# Mutating a nanobody against a Bacteroidales nucleotidyltransferase domain

The target is a nucleotidyltransferase domain-containing protein from Bacteroidales.

Target sequence: MVDRRNVIIKEISRLAGQMFSTGTGTVYLYGSQARGDSSPHSDWDILIVTDDSIATDDDFRYFAFPFAEIGWRYGEQITPLHYTKSQWDAEKDTAFYSNVLADAIKL

Starting nanobody, numbered sequentially rather than by an antibody scheme: EVQLLESGGGEVQPGGSLRLSCAASGFTLSDYYMSWYRQAPGKQREWVSTISDEGYTLYAESVKGRFTISRDNAKNTLYLQMSSLRAEDTAVYYCATEDIVDGIYSRDSYDYWGQGTLVTVKP

Predicted starting complex, target first:
């Protein structure tokens, strides 16, 4: 029996490595899958933070949606959130920022 | 010959509802990942929602819980049910295909786009 968790983590990491091979972005796993307290069929929460230098008019389409598509090919719901570094830094005072960082695993 | 035609836009009061339609011709809509995008005056285009060929859905945080994407394969039509509308939802709404496999967009991004339908939420 193939371990779907290990497959999904490997696929997210593969895509992140291809997408950000020059170090222009970082992908984090957070939420219940990062904590290890997920239920069956829990979503996979990922955060993609890209350097401002590679920002486009279609950042979600190019940097986030590809991960959701990978999830769907394996019957999993990956919920990607994308921020540029400046946008992510601007969230420093929010509860969301603190909650993500408490659990985050760099992939 | 591929065409996408949006309809159902209009003026609505805050808190109101609208249902957008996107009729596809020249291809089978259910073979594709289909998305809604929107563009407000003076702003960049913003992704709203996507439905997969198998019916999985994804929503932008700004619309989650208020918008529902769906499709009717027999009518070859994509829908966006919008509720609890706010002034910031005012935009031209577009449907589009996503030509992506294994996380990689193919070729020169021959994505098909509709011409858009205007949604105005009155102040």
């Amino acid at each position: 029996m193939v371990d779907r968790r290990n497959v999904i983590i490997k696929e997210i990491s593969r895509l992140a490595g291809q997408m950000f091979s020059t170090g222009t972005g970082t992908v984090y796993l957070y939420g219940s899958q990062a904590r290890g307290d997920s239920s069956p069929h829990s979503d996979w929460d990922i955060l993609i933070v890209t350097d401002d230098s590679i920002a486009t008019d279609d950042d979600f389409r190019y940097f986030a949606f590809p991960f959701a598509e990978i999830g769907w090919r394996y019957g999993e719901q990956i919920t990607p959130l994308h921020y540029t570094k400046s946008q992510w830094d601007a969230e420093k005072d929010t509860a969301f920022y603190s909650n993500v960082l408490a659990d985050a695993i760099k992939l | 010959e591929v065409q996408l035609l949006e309809s159902g836009g209009g003026e609505v009061q805050p808190g109101g509802s609208l249902r957008l339609s996107c009729a596809a011709s020249g291809f089978t809509l259910s073979d594709y990942y289909m998305s809604w995008y929107r563009q407000a005056p003076g702003k960049q285009r913003e992704w709203v929602s996507t439905i997969s060929d198998e019916g999985y859905t994804l929503y932008a945080e700004s619309v989650k819980g208020r918008f529902t994407i769906s499709r009717d394969n027999a009518k070859n039509t994509l829908y966006l049910q919008m509720s609890s509308l706010r002034a910031e939802d005012t935009a031209v709404y577009y449907c589009a295909t996503e030509d992506i496999v294994d996380g990689i967009y193919s070729r020169d991004s021959y994505d098909y786009w509709g011409q858009g339908t205007l949604v105005t939420v009155k102040p």

All structures and binding outcomes here are computed predictions, not measurements.

Variant 1. Given S106D, the binder will likely bind the target about as well as the starting design does. Position 106 lies in the binder's CDR3 loop, where neither the serine nor the aspartate keeps up any contact with the target. The added negative charge seems to have nothing to act on, and the starting design remains the template for further mutations.

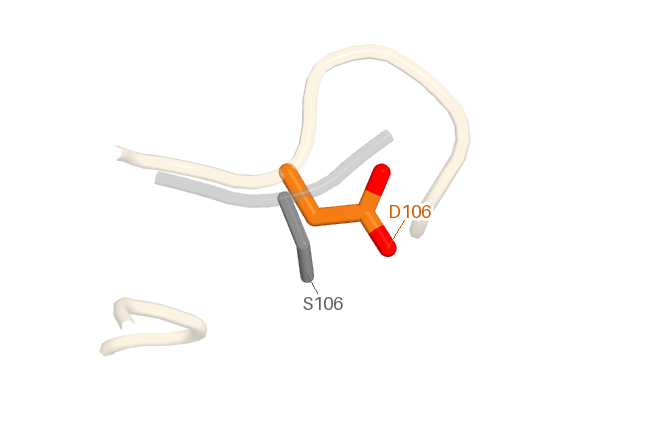
The S106D site, with the old side chain in gray and the new one in orange; target residues, blue in close-ups, are too distant to appear here. Only one of the repeated predictions is pictured each time, with dashes for its possible hydrogen bonds; the text goes by what most predictions agree on, which may be fewer bonds.

Variant 2. With S52I and Y56I in CDR2 and I100T in CDR3, the predicted affinity declines sharply. In the template, binder S52 and Y56 both rest against target W72, while binder I100 covers target F65, P66 and E69. The variant cannot be placed on the target with confidence. Losing an aromatic neighbor for the tryptophan could hurt, as could making position 100 smaller and more polar, but the effects cannot be separated.

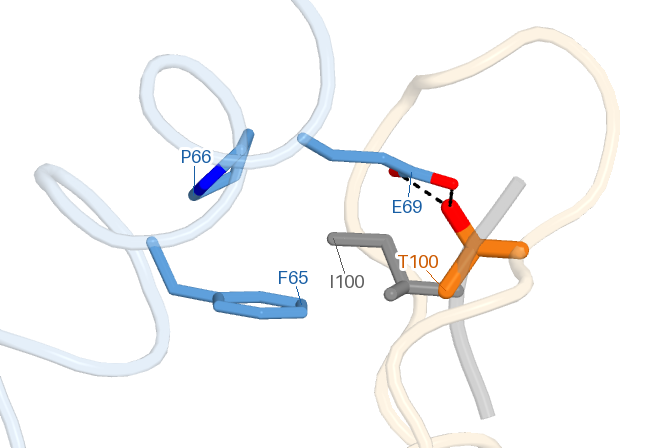
The binder's I100T mutation beside target F65, P66 and E69.

Variant 3. In silico, the Y33W variant's affinity falls far below the template's. Binder Y33, in CDR1, lies against the target's helical residues F65, E69 and W72 and hydrogen bonds to E69. Tryptophan touches the same residues without making that bond. Nearby, binder T50 loses target W72 and binder I100 loses target P66 and E69, although binder Y105 gains a hydrogen bond to target R61. The larger ring probably unsettles its neighbors as well as giving up the hydroxyl.

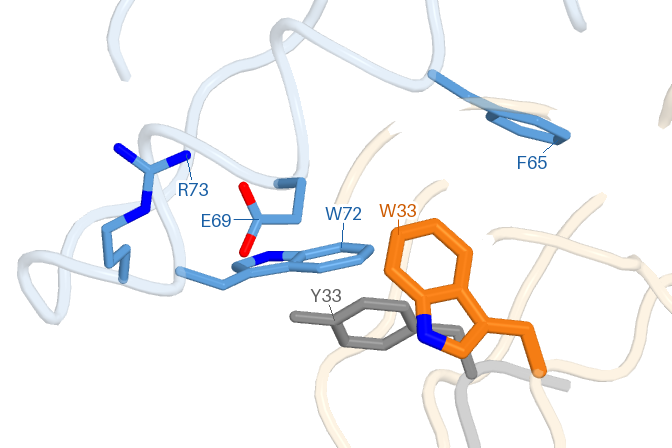
Y33W on the binder, with target F65, E69, W72 and R73.

Variant 4. Assessed against the target, the variant carrying E98M, I100L and D108G is predicted to bind more strongly than the template. Binder E98 forms a salt bridge with target R61 and touches F65, whereas methionine packs against both. Binder L100 keeps the isoleucine's partners, and position 108 has no lasting contact either way. At target D58, a salt bridge from binder R45 gives way to a hydrogen bond and packing from binder Y37, while binder D102 and G103 lose their backbone bonds to target E69. Nonpolar packing at 98 is a plausible contributor, though this variant does not isolate it. All three CDR3 mutations enter the template.

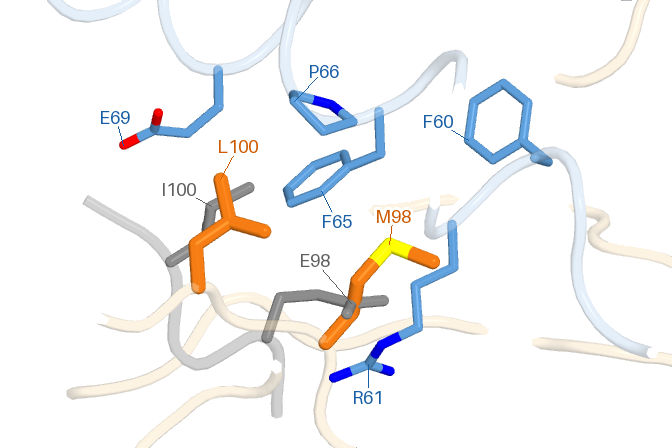
The binder's I100L and E98M mutations among target F60, R61, F65, P66 and E69.

Variant 5. If the binder receives S52W, T57I and D111L, it will likely bind much worse. In the template, binder S52 touches target W72, the backbone of binder T57 hydrogen bonds to target Q77, and binder D111 pairs with target R61. No reliable binding arrangement emerges for the variant. A tryptophan may be too bulky for the serine's place, but either of the other mutations could share the blame.

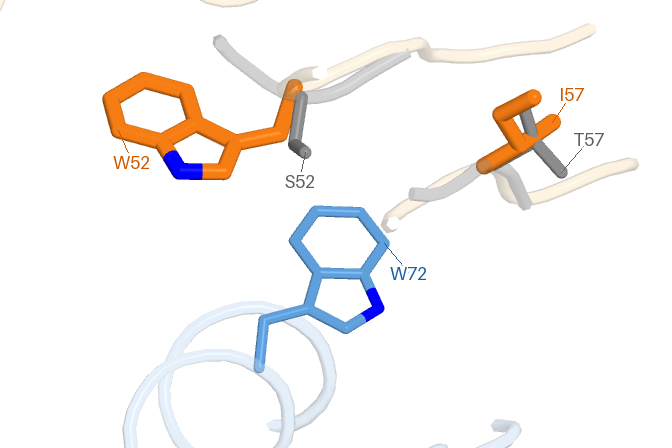
S52W and T57I near target W72, with the variant laid onto the template's pose.

Variant 6. For the D111V variant, the computed affinity improves. The aspartate in the binder's CDR3 makes a salt bridge with target R61, and valine replaces it with packing against the same residue. Arginine has a hydrocarbon stem and a flat face as well as a charge. A small nonpolar neighbor may use those surfaces while avoiding the cost of stripping water from a carboxylate. D111V is carried forward.

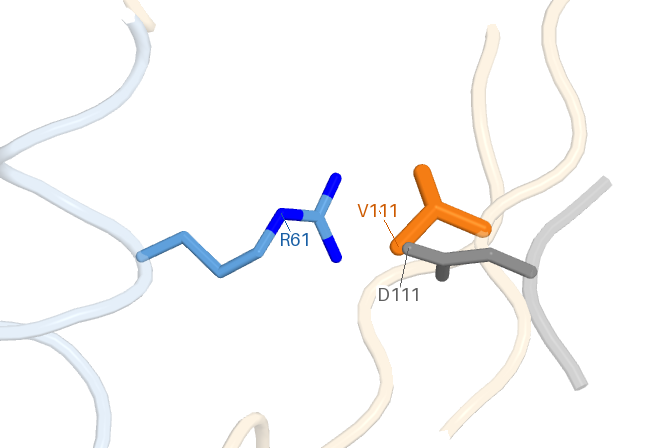
The binder's D111V mutation next to target R61.

Variant 7. In the calculations, the M98D variant's affinity drops steeply relative to the template. Binder M98 now nestles against target F60, R61 and F65, and with aspartate there the complex becomes uncertain. An acid might look like a natural partner for the arginine, but this one is short. It probably cannot supply the methionine's packing, and it would bring a charge close to the phenylalanine rings.

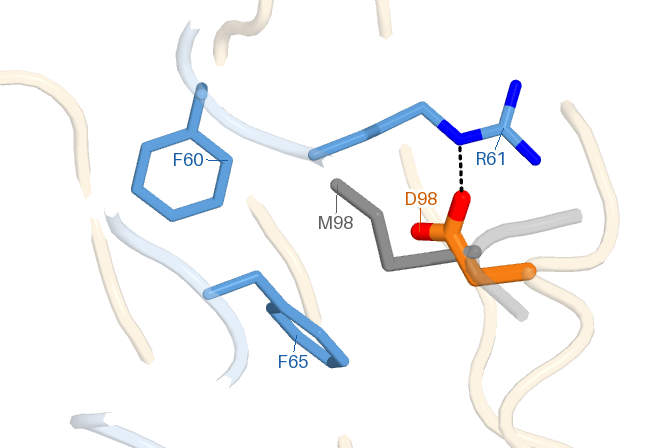
M98D on the binder, with target F60, R61 and F65.

Variant 8. The variant combining T50L, D99W and L100H is expected to bind the target less strongly than the template. In CDR2, binder L50 keeps the threonine's contact with target F65 and also reaches W72. Binder W99 lies against target R61 and F65, where the aspartate only grazes R61, and binder H100 loses the leucine's faint touch on target E69. Packing appears to grow overall, so the contacts do not explain the decline, and no single mutation can be held responsible.

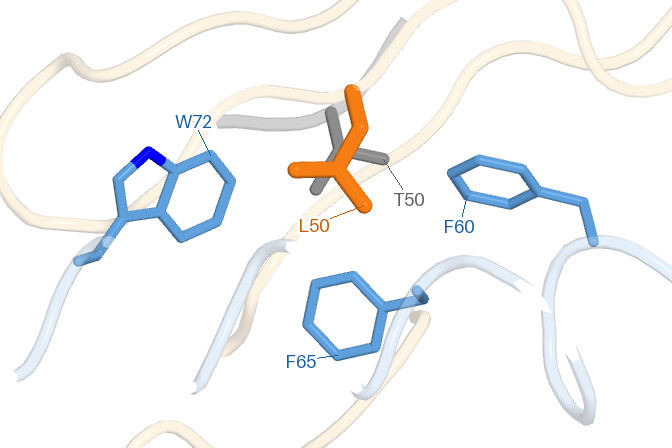
The binder's T50L mutation with target F60, F65 and W72.

Variant 9. Give the binder T97Q and it will likely bind the target far more weakly. Binder T97, at the start of CDR3, takes part in a backbone hydrogen bond with target R61. Glutamine has no stable contact, and the nanobody shifts, parting binder L58 from target W72 and binder M98 from target F60. The compact, branched threonine may help hold the base of the loop in shape, which would make its side chain matter even to a backbone bond.

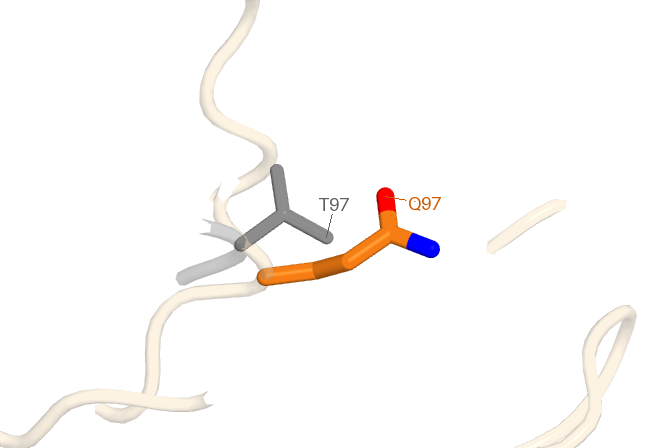
The binder's T97Q site, with no target residue near enough to draw.

Variant 10. For the variant with Y33R, D99Y and L100Y, the modelled affinity falls a long way. Binder D99 and L100 only brush target R61 and E69, respectively, while binder Y33 is closely engaged with target F65, E69 and W72. The variant's placement is too doubtful to read new contacts from. Losing Y33 is a reasonable suspect given variant 3, although two new rings in CDR3 could also be disruptive.

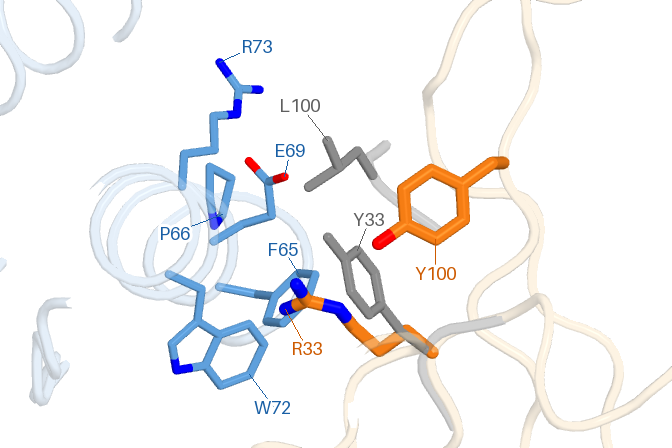
Y33R and L100Y laid onto the template's pose, with target F65, P66, E69, W72 and R73.

Variant 11. In silico, the L58Y variant's affinity is far lower than the template's. Binder L58, in CDR2, sits among the target's helical F60 and W72 and its strand residues T79 and P80. With tyrosine, no convincing docked structure is found. Leucine seems to fit this largely nonpolar junction in a way that a longer, rigid ring with a polar tip cannot.

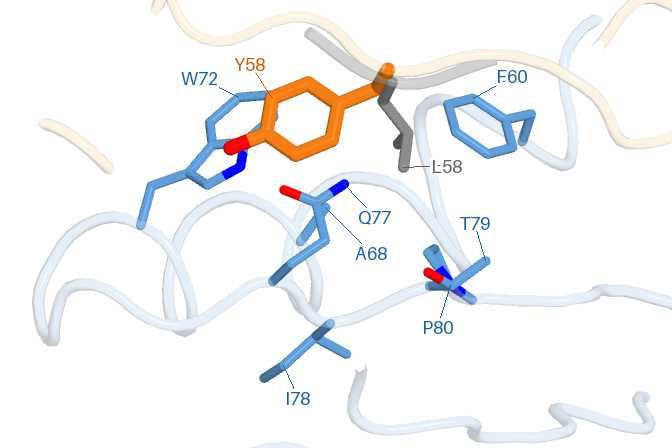
L58Y laid onto the template's pose, among target residues including F60, A68, W72, T79 and P80.

Variant 12. Set against the target, the D99A variant is predicted to bind more strongly than the template. Binder D99 makes only glancing contact with target R61, and alanine makes equally light contact with target F65, so the contacts alone do not account for the gain. Removing a charge that has no firm partner may make this stretch of CDR3 easier to bury, or help it take a suitable shape. D99A joins the template.

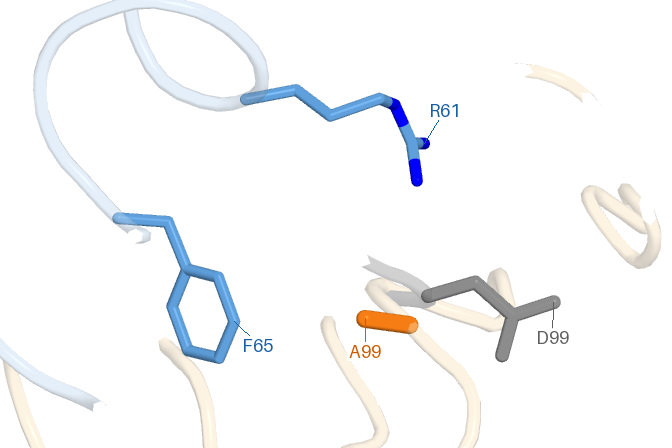
The binder's D99A mutation near target R61 and F65.

Variant 13. If the binder takes Y33F, T57F and R107Y, it will likely bind much less well. Phenylalanine at binder position 33 keeps the ring but lacks the hydroxyl for bonding to target E69. Binder T57 has a backbone bond to target Q77, and binder R107 just skims target Y62. The variant yields no trustworthy complex. The missing hydroxyl may matter, but with two other mutations present this is not a clean test of it.

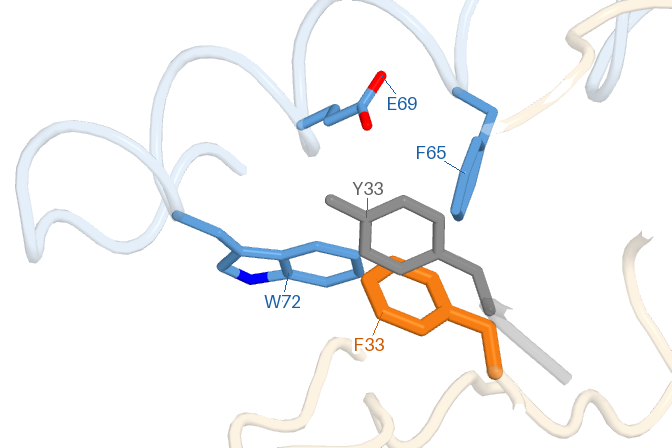
Y33F on the binder, with target F65, E69 and W72.

Variant 14. For the V111D variant, the predicted affinity declines steeply. Restoring the binder's original aspartate trades valine's packing on target R61 for a salt bridge. The nanobody also moves, and binder T97 and M98 lose their backbone hydrogen bonds to that arginine. This agrees with variant 6, and suggests that an acid at 111 draws the arginine away from a more useful arrangement with the CDR3 backbone.

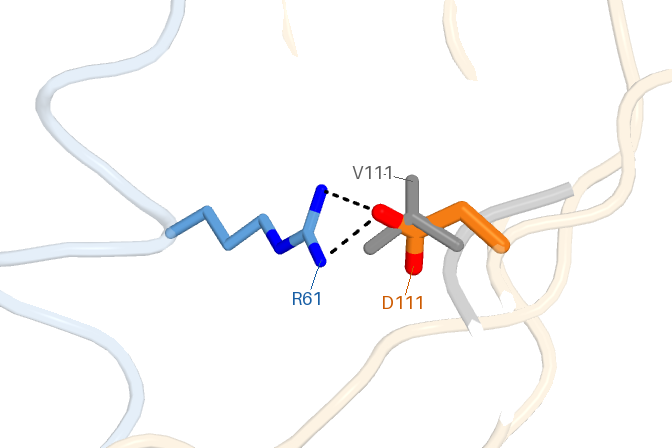
The binder's V111D mutation beside target R61.

Variant 15. As computed, the Y33H variant's affinity sinks far beneath the template's. Histidine keeps a hydrogen bond to target E69 and still meets F65 and W72, but no longer packs against E69. Binder T50 also loses target F65, binder L58 loses target W72, and binder M98 loses its backbone bond to target R61. The hydrogen bond to E69 is apparently not enough. Taken with Y33W, this suggests that tyrosine's size and reach matter too.

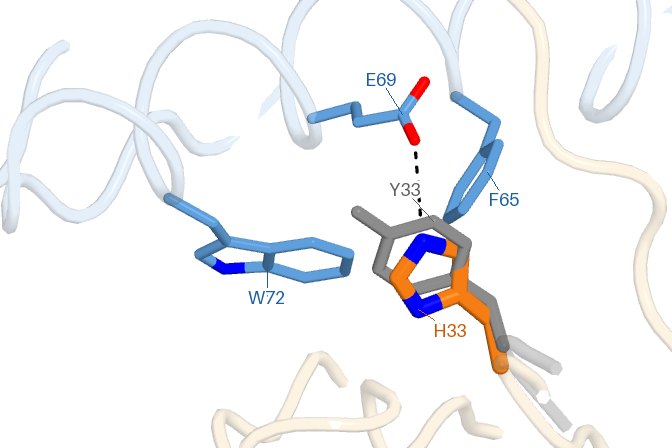
Y33H on the binder, facing target F65, E69 and W72.

Variant 16. The variant with S52N, M98G and V111I is expected to hold the target far less strongly than the template does. Binder S52 ordinarily touches target W72, binder V111 leans on target R61, and binder M98 spans target F60, R61 and F65. The new contacts are unknown because the variant finds no dependable position. Glycine removes an entire side chain and is the most drastic change, but this combination cannot single it out.

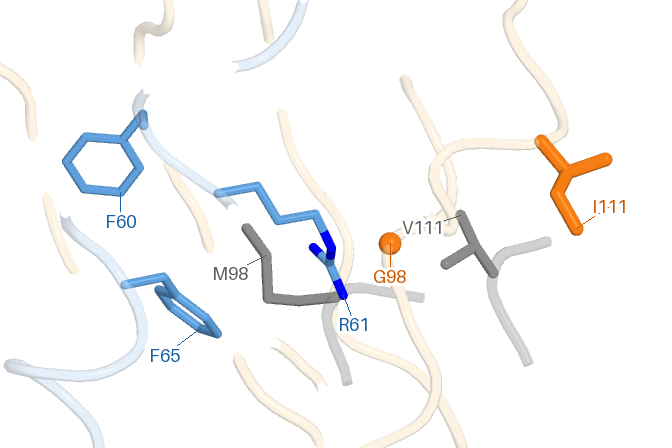
The binder's M98G and V111I mutations with target F60, R61 and F65.

Variant 17. With T97K, the binder will likely bind the target much worse. Like glutamine, lysine loses the backbone bond to target R61 and makes no steady contact of its own. Binder M98 loses both its packing on target F60 and its backbone bond to R61, and a new backbone bond from binder S109 to that arginine does not appear to compensate. Two long replacements, one neutral and one charged, now point to a shaping role for threonine.

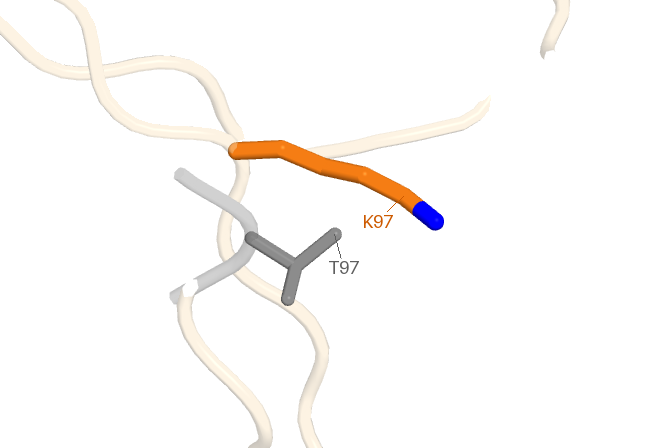
The binder's T97K site, with no target residue within drawing distance.

Variant 18. For M98G alone, the modelled affinity drops heavily. Glycine has no side chain to replace the methionine's packing against target F60, R61 and F65, and its flexibility may also loosen the backbone that bonds to R61. The variant has no well-defined placement on the target. This mutation is therefore enough to produce a loss like that of variant 16, which leaves the effects of S52N and V111I open.

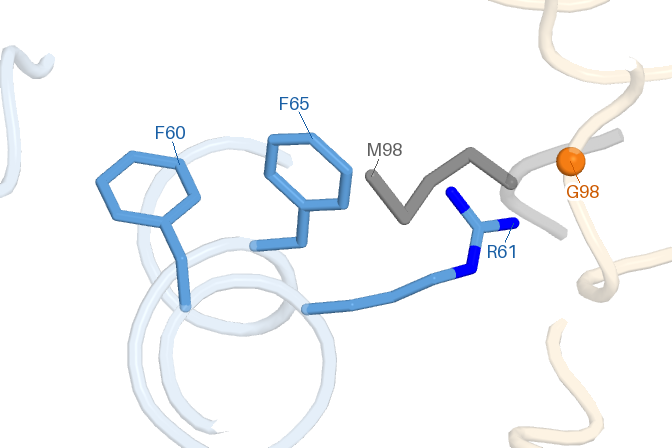
M98G on the binder, beside target F60, R61 and F65.

Variant 19. In silico, the M98E variant's affinity declines relative to the template, though less severely than with aspartate or glycine. Glutamate preserves the packing on target F60, R61 and F65 and the backbone bond to R61, and adds a salt bridge to it. Binder A99 gains packing on target F65, while at target D58, binder Y37's contacts give way to a salt bridge from binder R45. Length seems to preserve the fit at 98, with an uncharged chain better suited to the aromatic surroundings. The template keeps methionine.

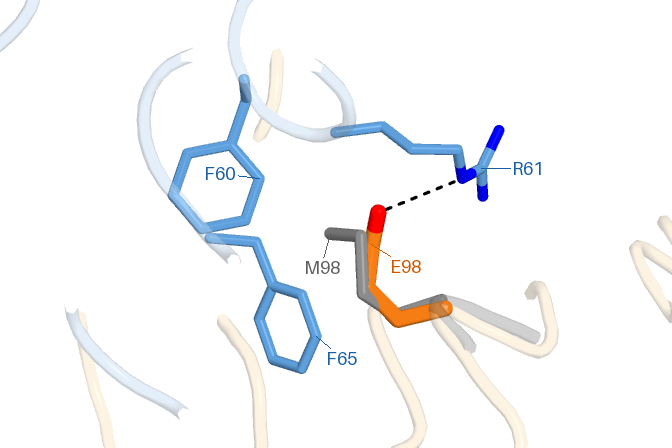
The binder's M98E mutation with target F60, R61 and F65.

The best design overall is variant 12, which carries E98M, D99A, I100L, D108G and D111V, all in CDR3. It is predicted to bind far better than the starting nanobody, and its interface is modelled with confidence.

Final sequence: EVQLLESGGGEVQPGGSLRLSCAASGFTLSDYYMSWYRQAPGKQREWVSTISDEGYTLYAESVKGRFTISRDNAKNTLYLQMSSLRAEDTAVYYCATMALVDGIYSRGSYVYWGQGTLVTVKP

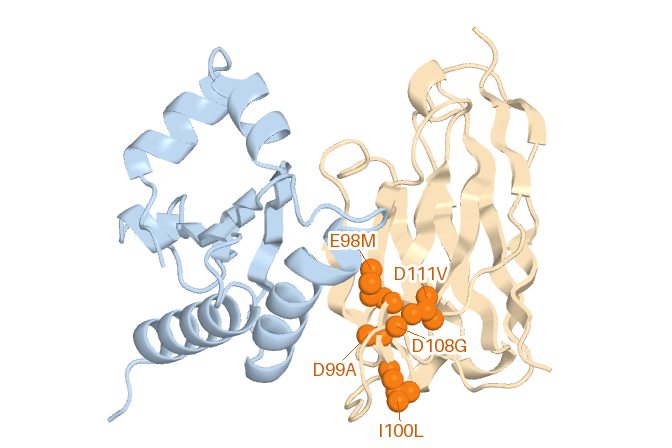
The whole final complex, with the target in pale blue, the binder in pale orange and the side chains that differ from the start as orange spheres.

The predictions favor a binder that covers the target's aromatic F60, F65 and W72 and meets target R61 with nonpolar packing and backbone hydrogen bonds. In the binder's CDR3, that means threonine at 97, a long, uncharged methionine at 98, a small alanine at 99 and valine at 111. I100L and D108G are never tested alone, so their value is unknown. In CDR1, position 33 favors tyrosine, which combines packing along the target helix with a hydrogen bond to target E69. In CDR2, position 58 favors leucine over tyrosine, and in the final complex it touches target A68, W72 and P80.

The rest of the modelled interface is not probed one residue at a time. Binder S52 and Y56 rest on target W72, binder T50 meets target F65, and binder T57 makes a backbone bond to target Q77. From the binder's framework, W47 covers target F60 and Y37 hydrogen bonds to target D58.

The predictions argue against acids at binder positions 98, 99 and 111, however inviting target R61 looks as a charge partner. They also disfavor shortening the side chain at 98, lengthening it at 97, and exchanging Y33 for a larger or smaller ring. On this surface, they prefer well-fitted packing to an added salt bridge.